The surface covered by this nanobody was a patch of short helices and loops, mixing exposed hydrophobic side chains, charged groups and accessible backbone, on the GAF domain of the cGMP-specific 3',5'-cyclic phosphodiesterase from Drosophila erecta. All structures and binding outcomes here were computed predictions, not laboratory measurements.

Target sequence: DIDVLCHKILVNVGLLTHADRGSLFLAKGTPTNKYLVAKLFDVTQKTALKDAVTRASAEEIIIPFGIGIAGMVAQTKQMINIKEAYKDARFNCEIDLKTGYKTNAILCMPICNYEGDIIGVAQIINKTNGGCFKGCMEFDEHDVEIFRRYLTFCGIGI

Starting nanobody: QVQLVESGGALVQPGGSLRLSCAASGFTIRDYSVRWYRQAPGKEREWVAAIASRGTPSTYEDSVKGRFTISRDDARNTVYLQMNSLKPEDTAVYYCAANGGYFRRRIDPDLPNVHWGQGTQVTVSS

Predicted complex (target, then binder):
């Protein structure tokens, strides 16, 4: 089941990168009107698959290509790795304001098929230090490699 | 023509107050979240405050929390930054930027870019 696979991938990536949470978005729409929809939203180490899917559906998050970090990654097919989201003008703080969560570090990557077409975007947010949320740490190149390797499995399943 | 215009910057004494305005034209600010930034000479631009689209939830950078208040007047298509208890370290050019809301269905495909104006200068000194 693709939902089970992607959920496990987000949980494992979170453990290995010390990310606080992650989300997966799928690319939808026509070639001239593309957008992302949330498939799994705010997955933490303790988030059950059912809850992550329910959050994605309940929130009805729709991100036009080019809007926010995720939308920009979808549009350009280039990853974005930033340590202070609120300093970056591309960051859209709407979700943080709705939920009361404060995003600092973001590592966001495209998921492409064999032909290089964008099929989704995944992101992990807020680097922790072994469960301690002190001093916003950025995702380093080791974290990037871990995330990239795990997302290859998502791309195959999608 | 889509634009944001910042105004209200001035020279004030420490402890003083100012209200900055971010007026939108060519689009409806109600559907956008808005952030204020500031940049002092030789320093990186830093975030100051943000307010949600269509509502009042707001958040602030720690150094201004309790002193600054962001608010919106959608009827006037304007967002404000009320700055109280001003300090010399608040001296900067202040900018606003707007981003469209994520969870709204997009009936109008007008994609919001981050909109910077020329900024408005705030100087806090004796």

Numbering is sequential along each chain, not by an antibody scheme. Initially, binder Arg35 in CDR1 hydrogen-bonded to the backbone of target Asp88, Ala89 and Phe91, while framework residues Tyr37, Glu44 and Trp47 engaged target Tyr86 and Lys87. CDR2 met target Glu94 and Leu97, and CDR3 reached Ile62 and Asn92. Each variant was built on the current lead, the best binder to that point.

The first variant combined Thr59Glu in CDR2 with Tyr102Asn in CDR3. Thr59 had rested against target Tyr86 and Leu97; Tyr102 had paired backbones with target Ile62 and contacted Ile63, Ile67, Gly68, Asn92 and Ile95. Predicted affinity increased, making this the current lead. Glu59 only grazed target Leu97, and Asn102 target Ile62, so the contacts did not explain the gain.

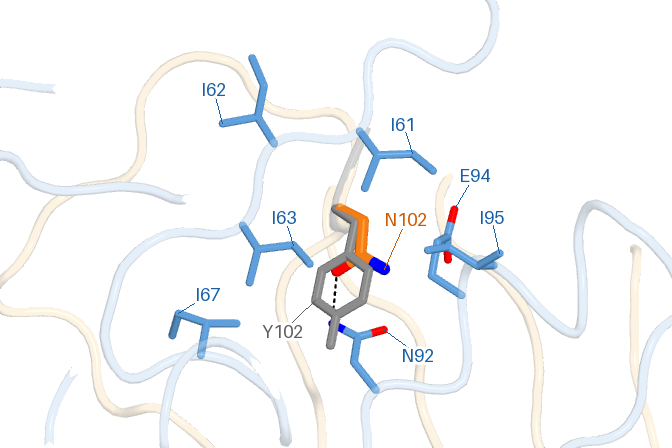
Tyr102Asn, with the old side chain gray, the new one orange, and target residues including Ile62, Ile67 and Asn92 blue. Only one of the repeated predictions is pictured each time, with dashes for its possible hydrogen bonds; only those that persist from model to model count as bonds in the text.

Arg104Phe and Arg105Val replaced two CDR3 arginines, the first brushing target Ile62 and the second forming a salt bridge with target Glu60. The variant scored level with the current lead and was not kept. Both new side chains made only marginal contact. Binder Arg106 gained packing against target Pro64 and Ile67, perhaps offsetting the lost salt bridge and hydrogen bonds lost elsewhere.

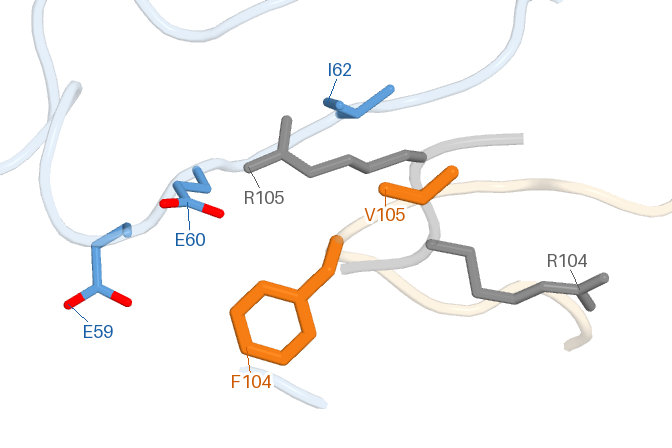
Arg104Phe and Arg105Val beside target Glu59, Glu60 and Ile62.

Next, Glu59Thr reverted a residue skimming target Leu97, and Phe103Tyr added a hydroxyl to a CDR3 ring lying against target Ile61 and Glu94. Predicted affinity was essentially unchanged, and the current lead stayed. Thr59 recovered its original contacts, while Tyr103 shifted to target Ile62, Ile63, Asn92 and Ile95. Broader contact brought no evident benefit.

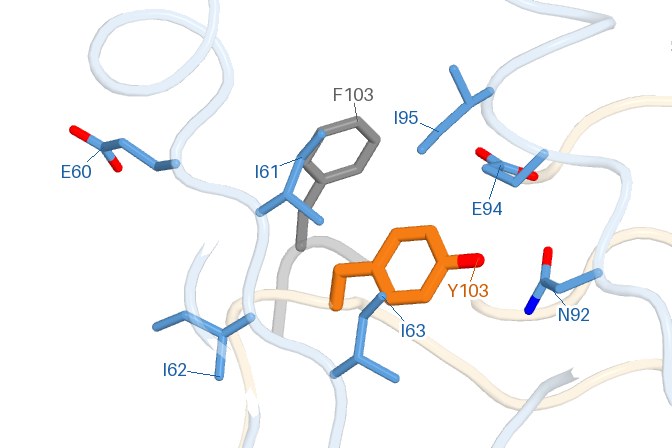
Phe103Tyr among target Ile61, Ile62, Asn92 and Glu94.

In CDR3, Arg106Tyr changed a residue without a stable partner, and Asn113Gly removed an amide that bonded to the backbone of target Gly66 and lay against Ile67. This variant scored below the current lead. Tyr106 hydrogen-bonded to target Asn33 and met Pro64, but Gly113 scarcely reached target Ile67. Losing the asparagine's hold may have outweighed the new contacts.

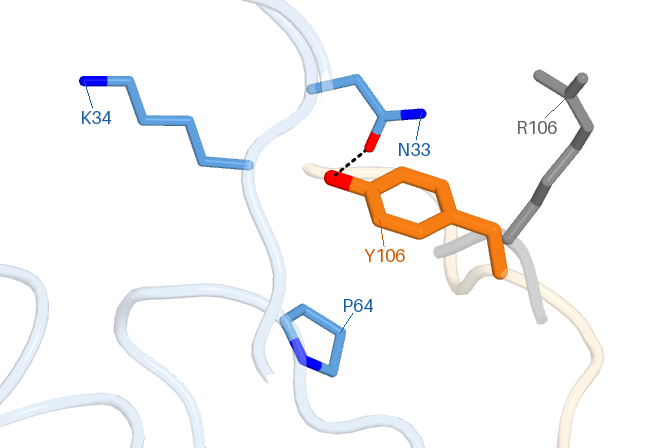
Arg106Tyr near target Asn33, Lys34 and Pro64.

Pro57Asp, Asn102Tyr and Phe103Tyr came together. The CDR2 proline had leaned on target Leu97, the asparagine had grazed Ile62, and the phenylalanine had contacted Ile61 and Glu94. Predicted affinity decreased sharply, and the nanobody could not be placed reliably. Each tyrosine had been accommodated before, so the combination may have been responsible.

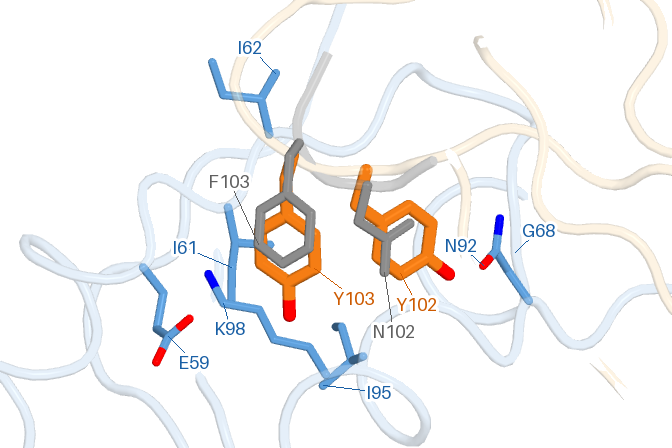
Phe103Tyr and Asn102Tyr with target Ile61, Ile62, Asn92 and Ile95.

Ser58Ile altered a CDR2 residue at the edge of target Leu97, while Asn113Ser shortened the side chain holding target Gly66 and Ile67. The result was far inferior by the score, with no dependable binding geometry. A second loss involving binder Asn113 suggested that its amide's reach mattered, although neither variant isolated it.

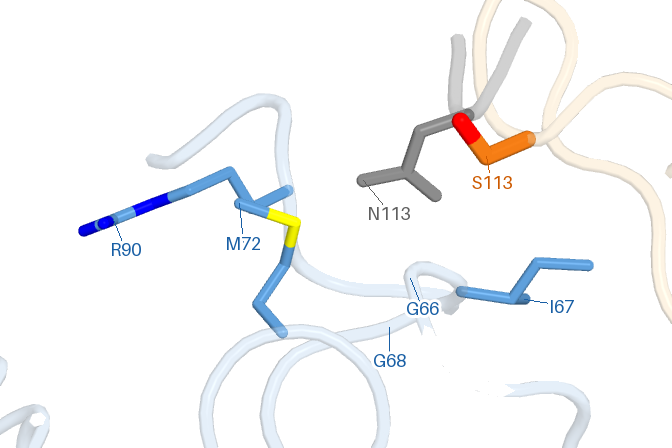
Asn113Ser beside target Gly66, Ile67 and Gly68.

Arg35Asn, Gly100Thr and Val114Asp addressed the middle of the site. Binder Arg35 had bonded to the backbone of target Tyr86, Asp88, Ala89 and Phe91; in CDR3, the Gly100 backbone had bonded to target Asn92, and Val114 had touched target Ala89. Predicted affinity was much lower, and no convincing complex emerged. Asparagine was probably too short to bridge several carbonyls as arginine can, though the other substitutions may have contributed.

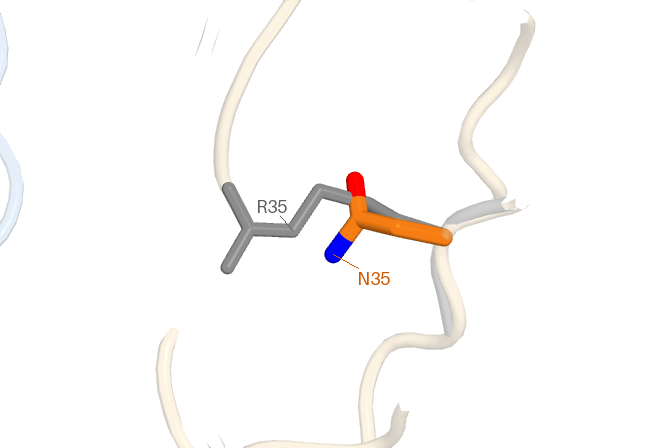
Arg35Asn, with the old binder laid onto the new pose and no target residue close enough to draw.

Arg35Tyr, Pro57Leu and Gly100Tyr replaced the same backbone-binding arginine, the proline against target Leu97 and the glycine bonded to target Asn92. The variant scored far below the current lead, and its placement was uncertain. Tyrosine cannot reproduce arginine's array of hydrogen-bond donors, and a ring at binder position 100 may also have crowded the interface.

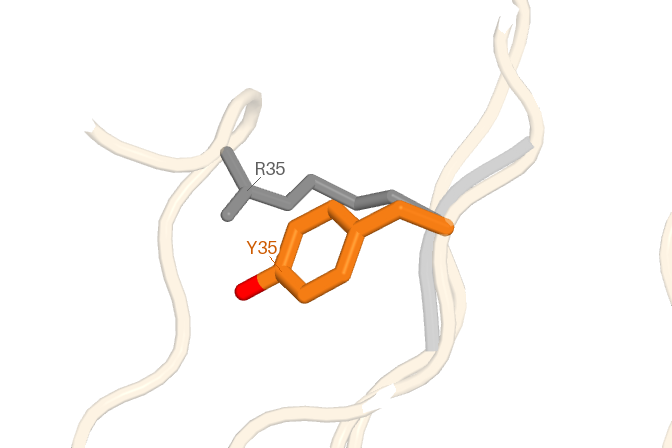
Arg35Tyr, with the old binder overlaid on the new pose and no target residue within drawing distance.

Ser33Thr, Pro57Asp and Gly101Val spanned all three CDRs. The serine had lightly touched target Asn92, Cys93 and Glu94, the proline had rested on Leu97, and the glycine had skimmed Glu94. Superior by the score, this became the current lead. Thr33 hydrogen-bonded to target Glu94, Asp57 kept contact with target Leu97, and Val101 had no consistent partner. Threonine's branching may have oriented its hydroxyl toward the carboxylate, but its contribution was not isolated.

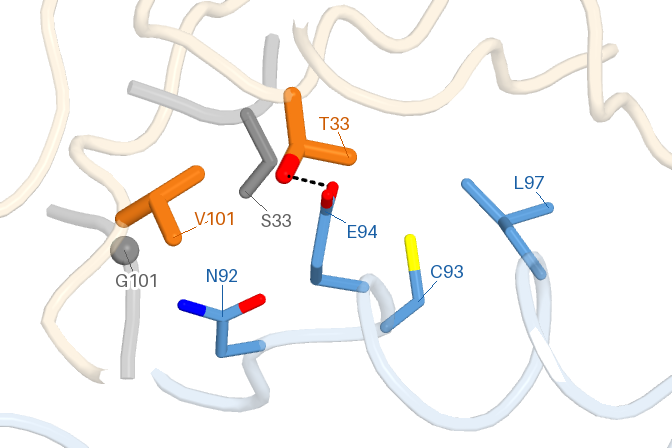
Ser33Thr and Gly101Val with target Asn92, Cys93, Glu94 and Leu97.

Thr33Ser, Asp57Ala and Phe103Tyr then changed the residue bonded to target Glu94, the one against Leu97, and the ring contacting Ile61, Glu94 and Ile95. Predicted affinity held about steady, so none was retained. Ser33 lost the hydrogen bond, Ala57 still met target Leu97, and Tyr103 bonded to the backbone of target Glu60 and touched Ile62. Gains and losses plausibly cancelled.

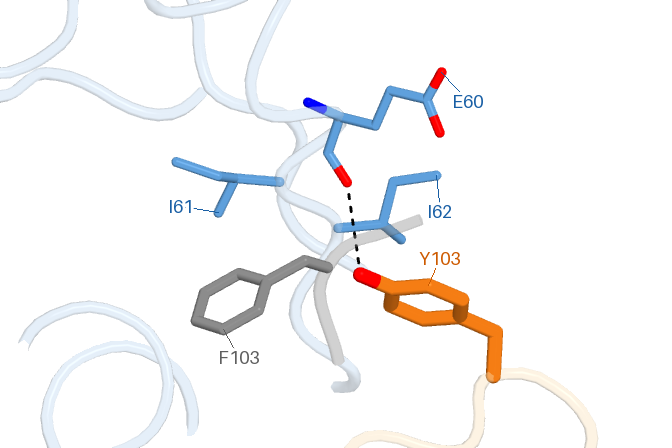
Phe103Tyr near target Glu60, Ile61 and Ile62, with the old binder laid onto the new pose.

Asp57Tyr and Asn102Tyr put rings where aspartate had met target Leu97 and asparagine had brushed Ile62, Pro64 and Ile67. A large decrease in predicted affinity followed. Yet Tyr57 lay against target Leu97 and Lys98, and Tyr102 paired backbones with target Ile62 amid extensive packing. Binder Ser53 lost its backbone bond to target Lys98, possibly a sign that the bulky Tyr57 disturbed CDR2.

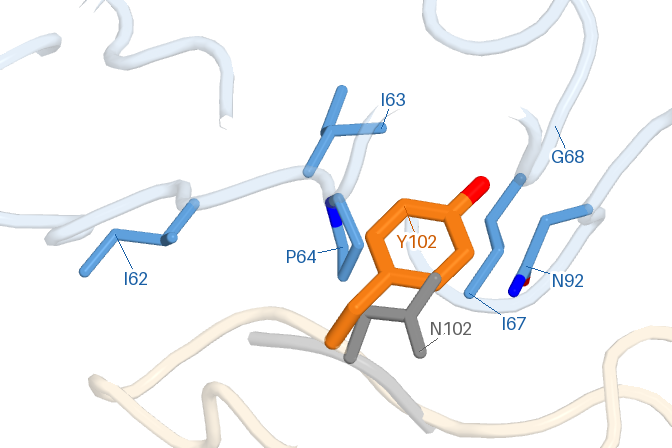
Asn102Tyr among target Ile62, Pro64, Ile67 and Asn92.

Asn102Tyr was next combined with Arg104Thr and Arg106His. The asparagine had only light contacts around target Ile62, Arg104 had grazed target Glu60, and Arg106 had no lasting contact. This variant scored about even with the current lead, which remained. Tyr102 met target Ile63, Asn92 and Ile95, while neither other new residue engaged steadily. Tolerance of Tyr102 here pointed toward Tyr57 as the preceding variant's liability.

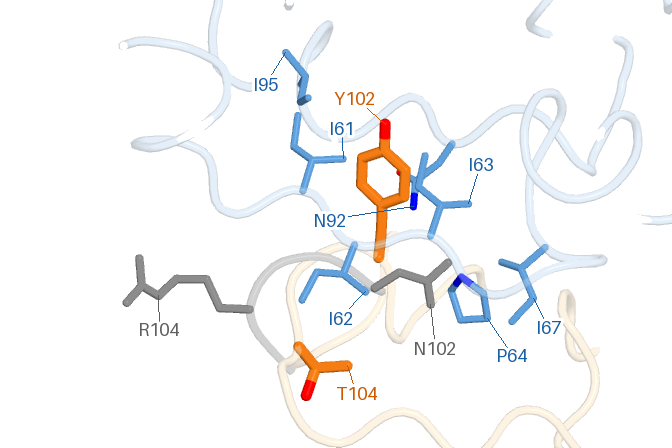
Asn102Tyr and Arg104Thr with target Ile63, Asn92 and Ile95.

Phe103Tyr and Ile107Pro changed the ring against target Ile61, Glu94 and Ile95 and a CDR3 residue with no regular partner. Predicted affinity was higher, and both were carried forward. Tyr103 formed a backbone-to-backbone hydrogen bond with target Ile62, and Pro107 settled against target Tyr35. Since earlier variants containing Phe103Tyr had brought no gain, proline's restriction of the loop may have helped.

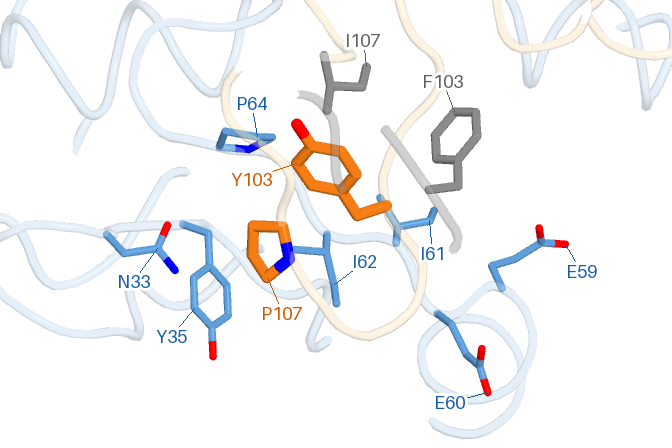
Phe103Tyr and Ile107Pro near target Tyr35, Ile61 and Ile62.

Ser53Tyr and Asn99Phe exchanged small polar residues for aromatics. Ser53 in CDR2 had hydrogen-bonded to target Glu94 and Lys98, and Asn99 in CDR3 to the backbone of target Ala89. The pair scored far below the current lead and yielded no trustworthy pose. The rings probably sacrificed hydrogen bonds in spaces too tight for them.

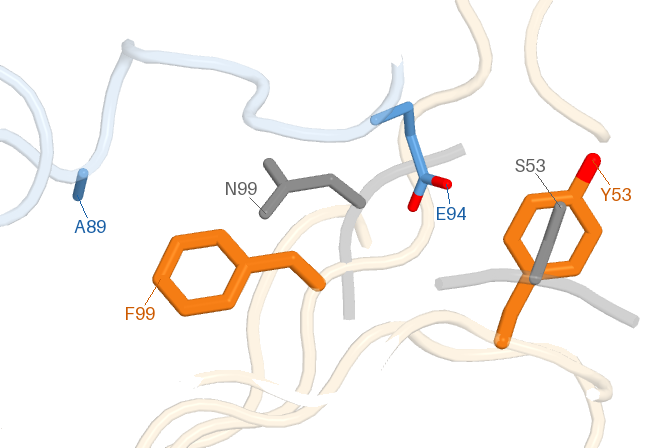
Ser53Tyr and Asn99Phe beside target Ala89 and Glu94.

Asn102Tyr was also paired with Leu111Glu in CDR3. The asparagine had just reached target Ile62, and the leucine had no persistent contact. Predicted affinity increased, giving a new current lead. Tyr102 took over the backbone bond to target Ile62 from binder Tyr103 and contacted target Pro64, while Glu111 brushed target Ile67. Binder Thr33 and Arg35 gained hydrogen bonds to target Asn92 and Tyr86, respectively. Improved loop seating or replacement of a possibly exposed leucine could have been responsible.

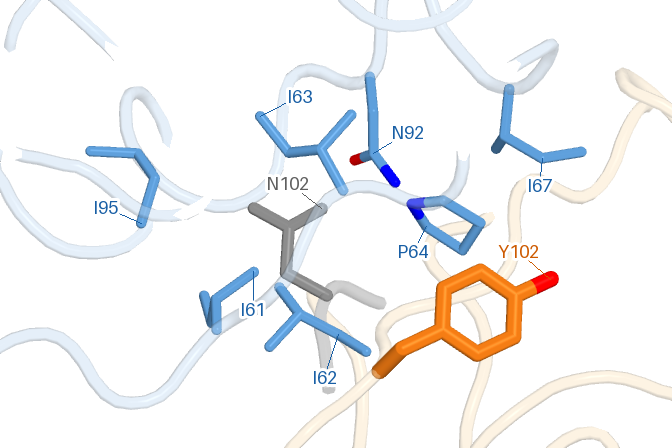
Asn102Tyr with target Ile62, Pro64, Ile67 and Asn92.

Tyr103Phe and Pro107Ile reverted residues that now rested against target Ile61 and Pro64, respectively. The variant was inferior by the score. Phe103 made only glancing contacts, although Ile107 met target Tyr35 and Pro64. Binder Tyr102 lost its backbone bond to target Ile62, and binder Glu44 its salt bridge to target Lys87, suggesting that Tyr103 and Pro107 together supported the binding geometry.

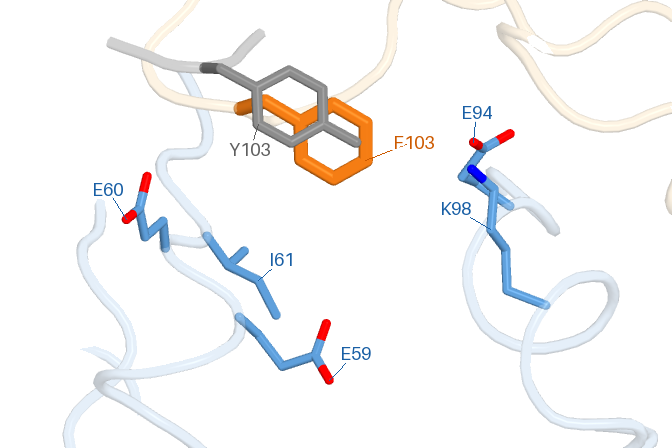
Tyr103Phe near target Glu59, Glu60, Ile61 and Glu94.

The best design overall was therefore the variant that added Asn102Tyr and Leu111Glu. It scored far above the start and had a confidently predicted interface. With Tyr102 restored, its net substitutions were Ser33Thr, Pro57Asp, Thr59Glu, Gly101Val, Phe103Tyr, Ile107Pro and Leu111Glu.

Final nanobody: QVQLVESGGALVQPGGSLRLSCAASGFTIRDYTVRWYRQAPGKEREWVAAIASRGTDSEYEDSVKGRFTISRDDARNTVYLQMNSLKPEDTAVYYCAANGVYYRRRPDPDEPNVHWGQGTQVTVSS

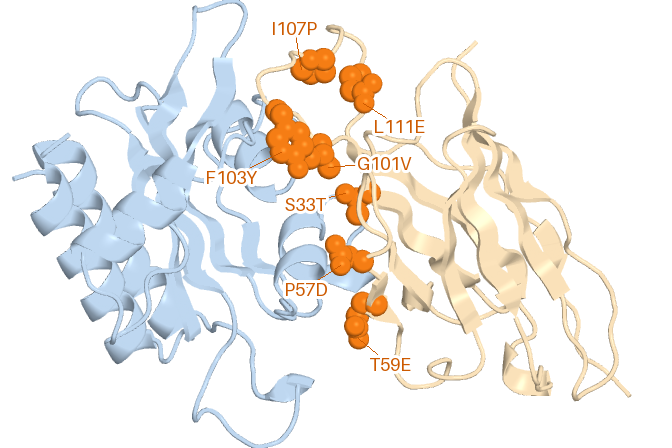
The whole final complex, with the target pale blue, the binder pale orange and side chains differing from the start as orange spheres.

The predictions favored a polar core on the binder: Arg35 reaching the target backbone from Tyr86 to Phe91, small hydroxyl residues at 33 and 53 facing target Glu94, Asn99 and Gly100 beside target Ala89 and Asn92, and Asn113 bonding to target Gly66 and Gly68. Around it, framework aromatics Tyr37, Trp47 and Trp116 covered target Tyr86 and Ala89, Glu44 paired with target Lys87, and compact CDR2 side chains surrounded target Leu97.

At the target's hydrophobic Ile61 to Pro64 loop, the predictions preferred binder Tyr102 and Tyr103 accompanied by Pro107. Context mattered, since Asp57 with both tyrosines had scored very poorly in an earlier background. The changes to avoid, all tested only in combinations, were replacing binder Arg35 or Asn113 and adding bulk at 53, 57, 99 or 100. Extra contacts alone were a poor guide to predicted affinity.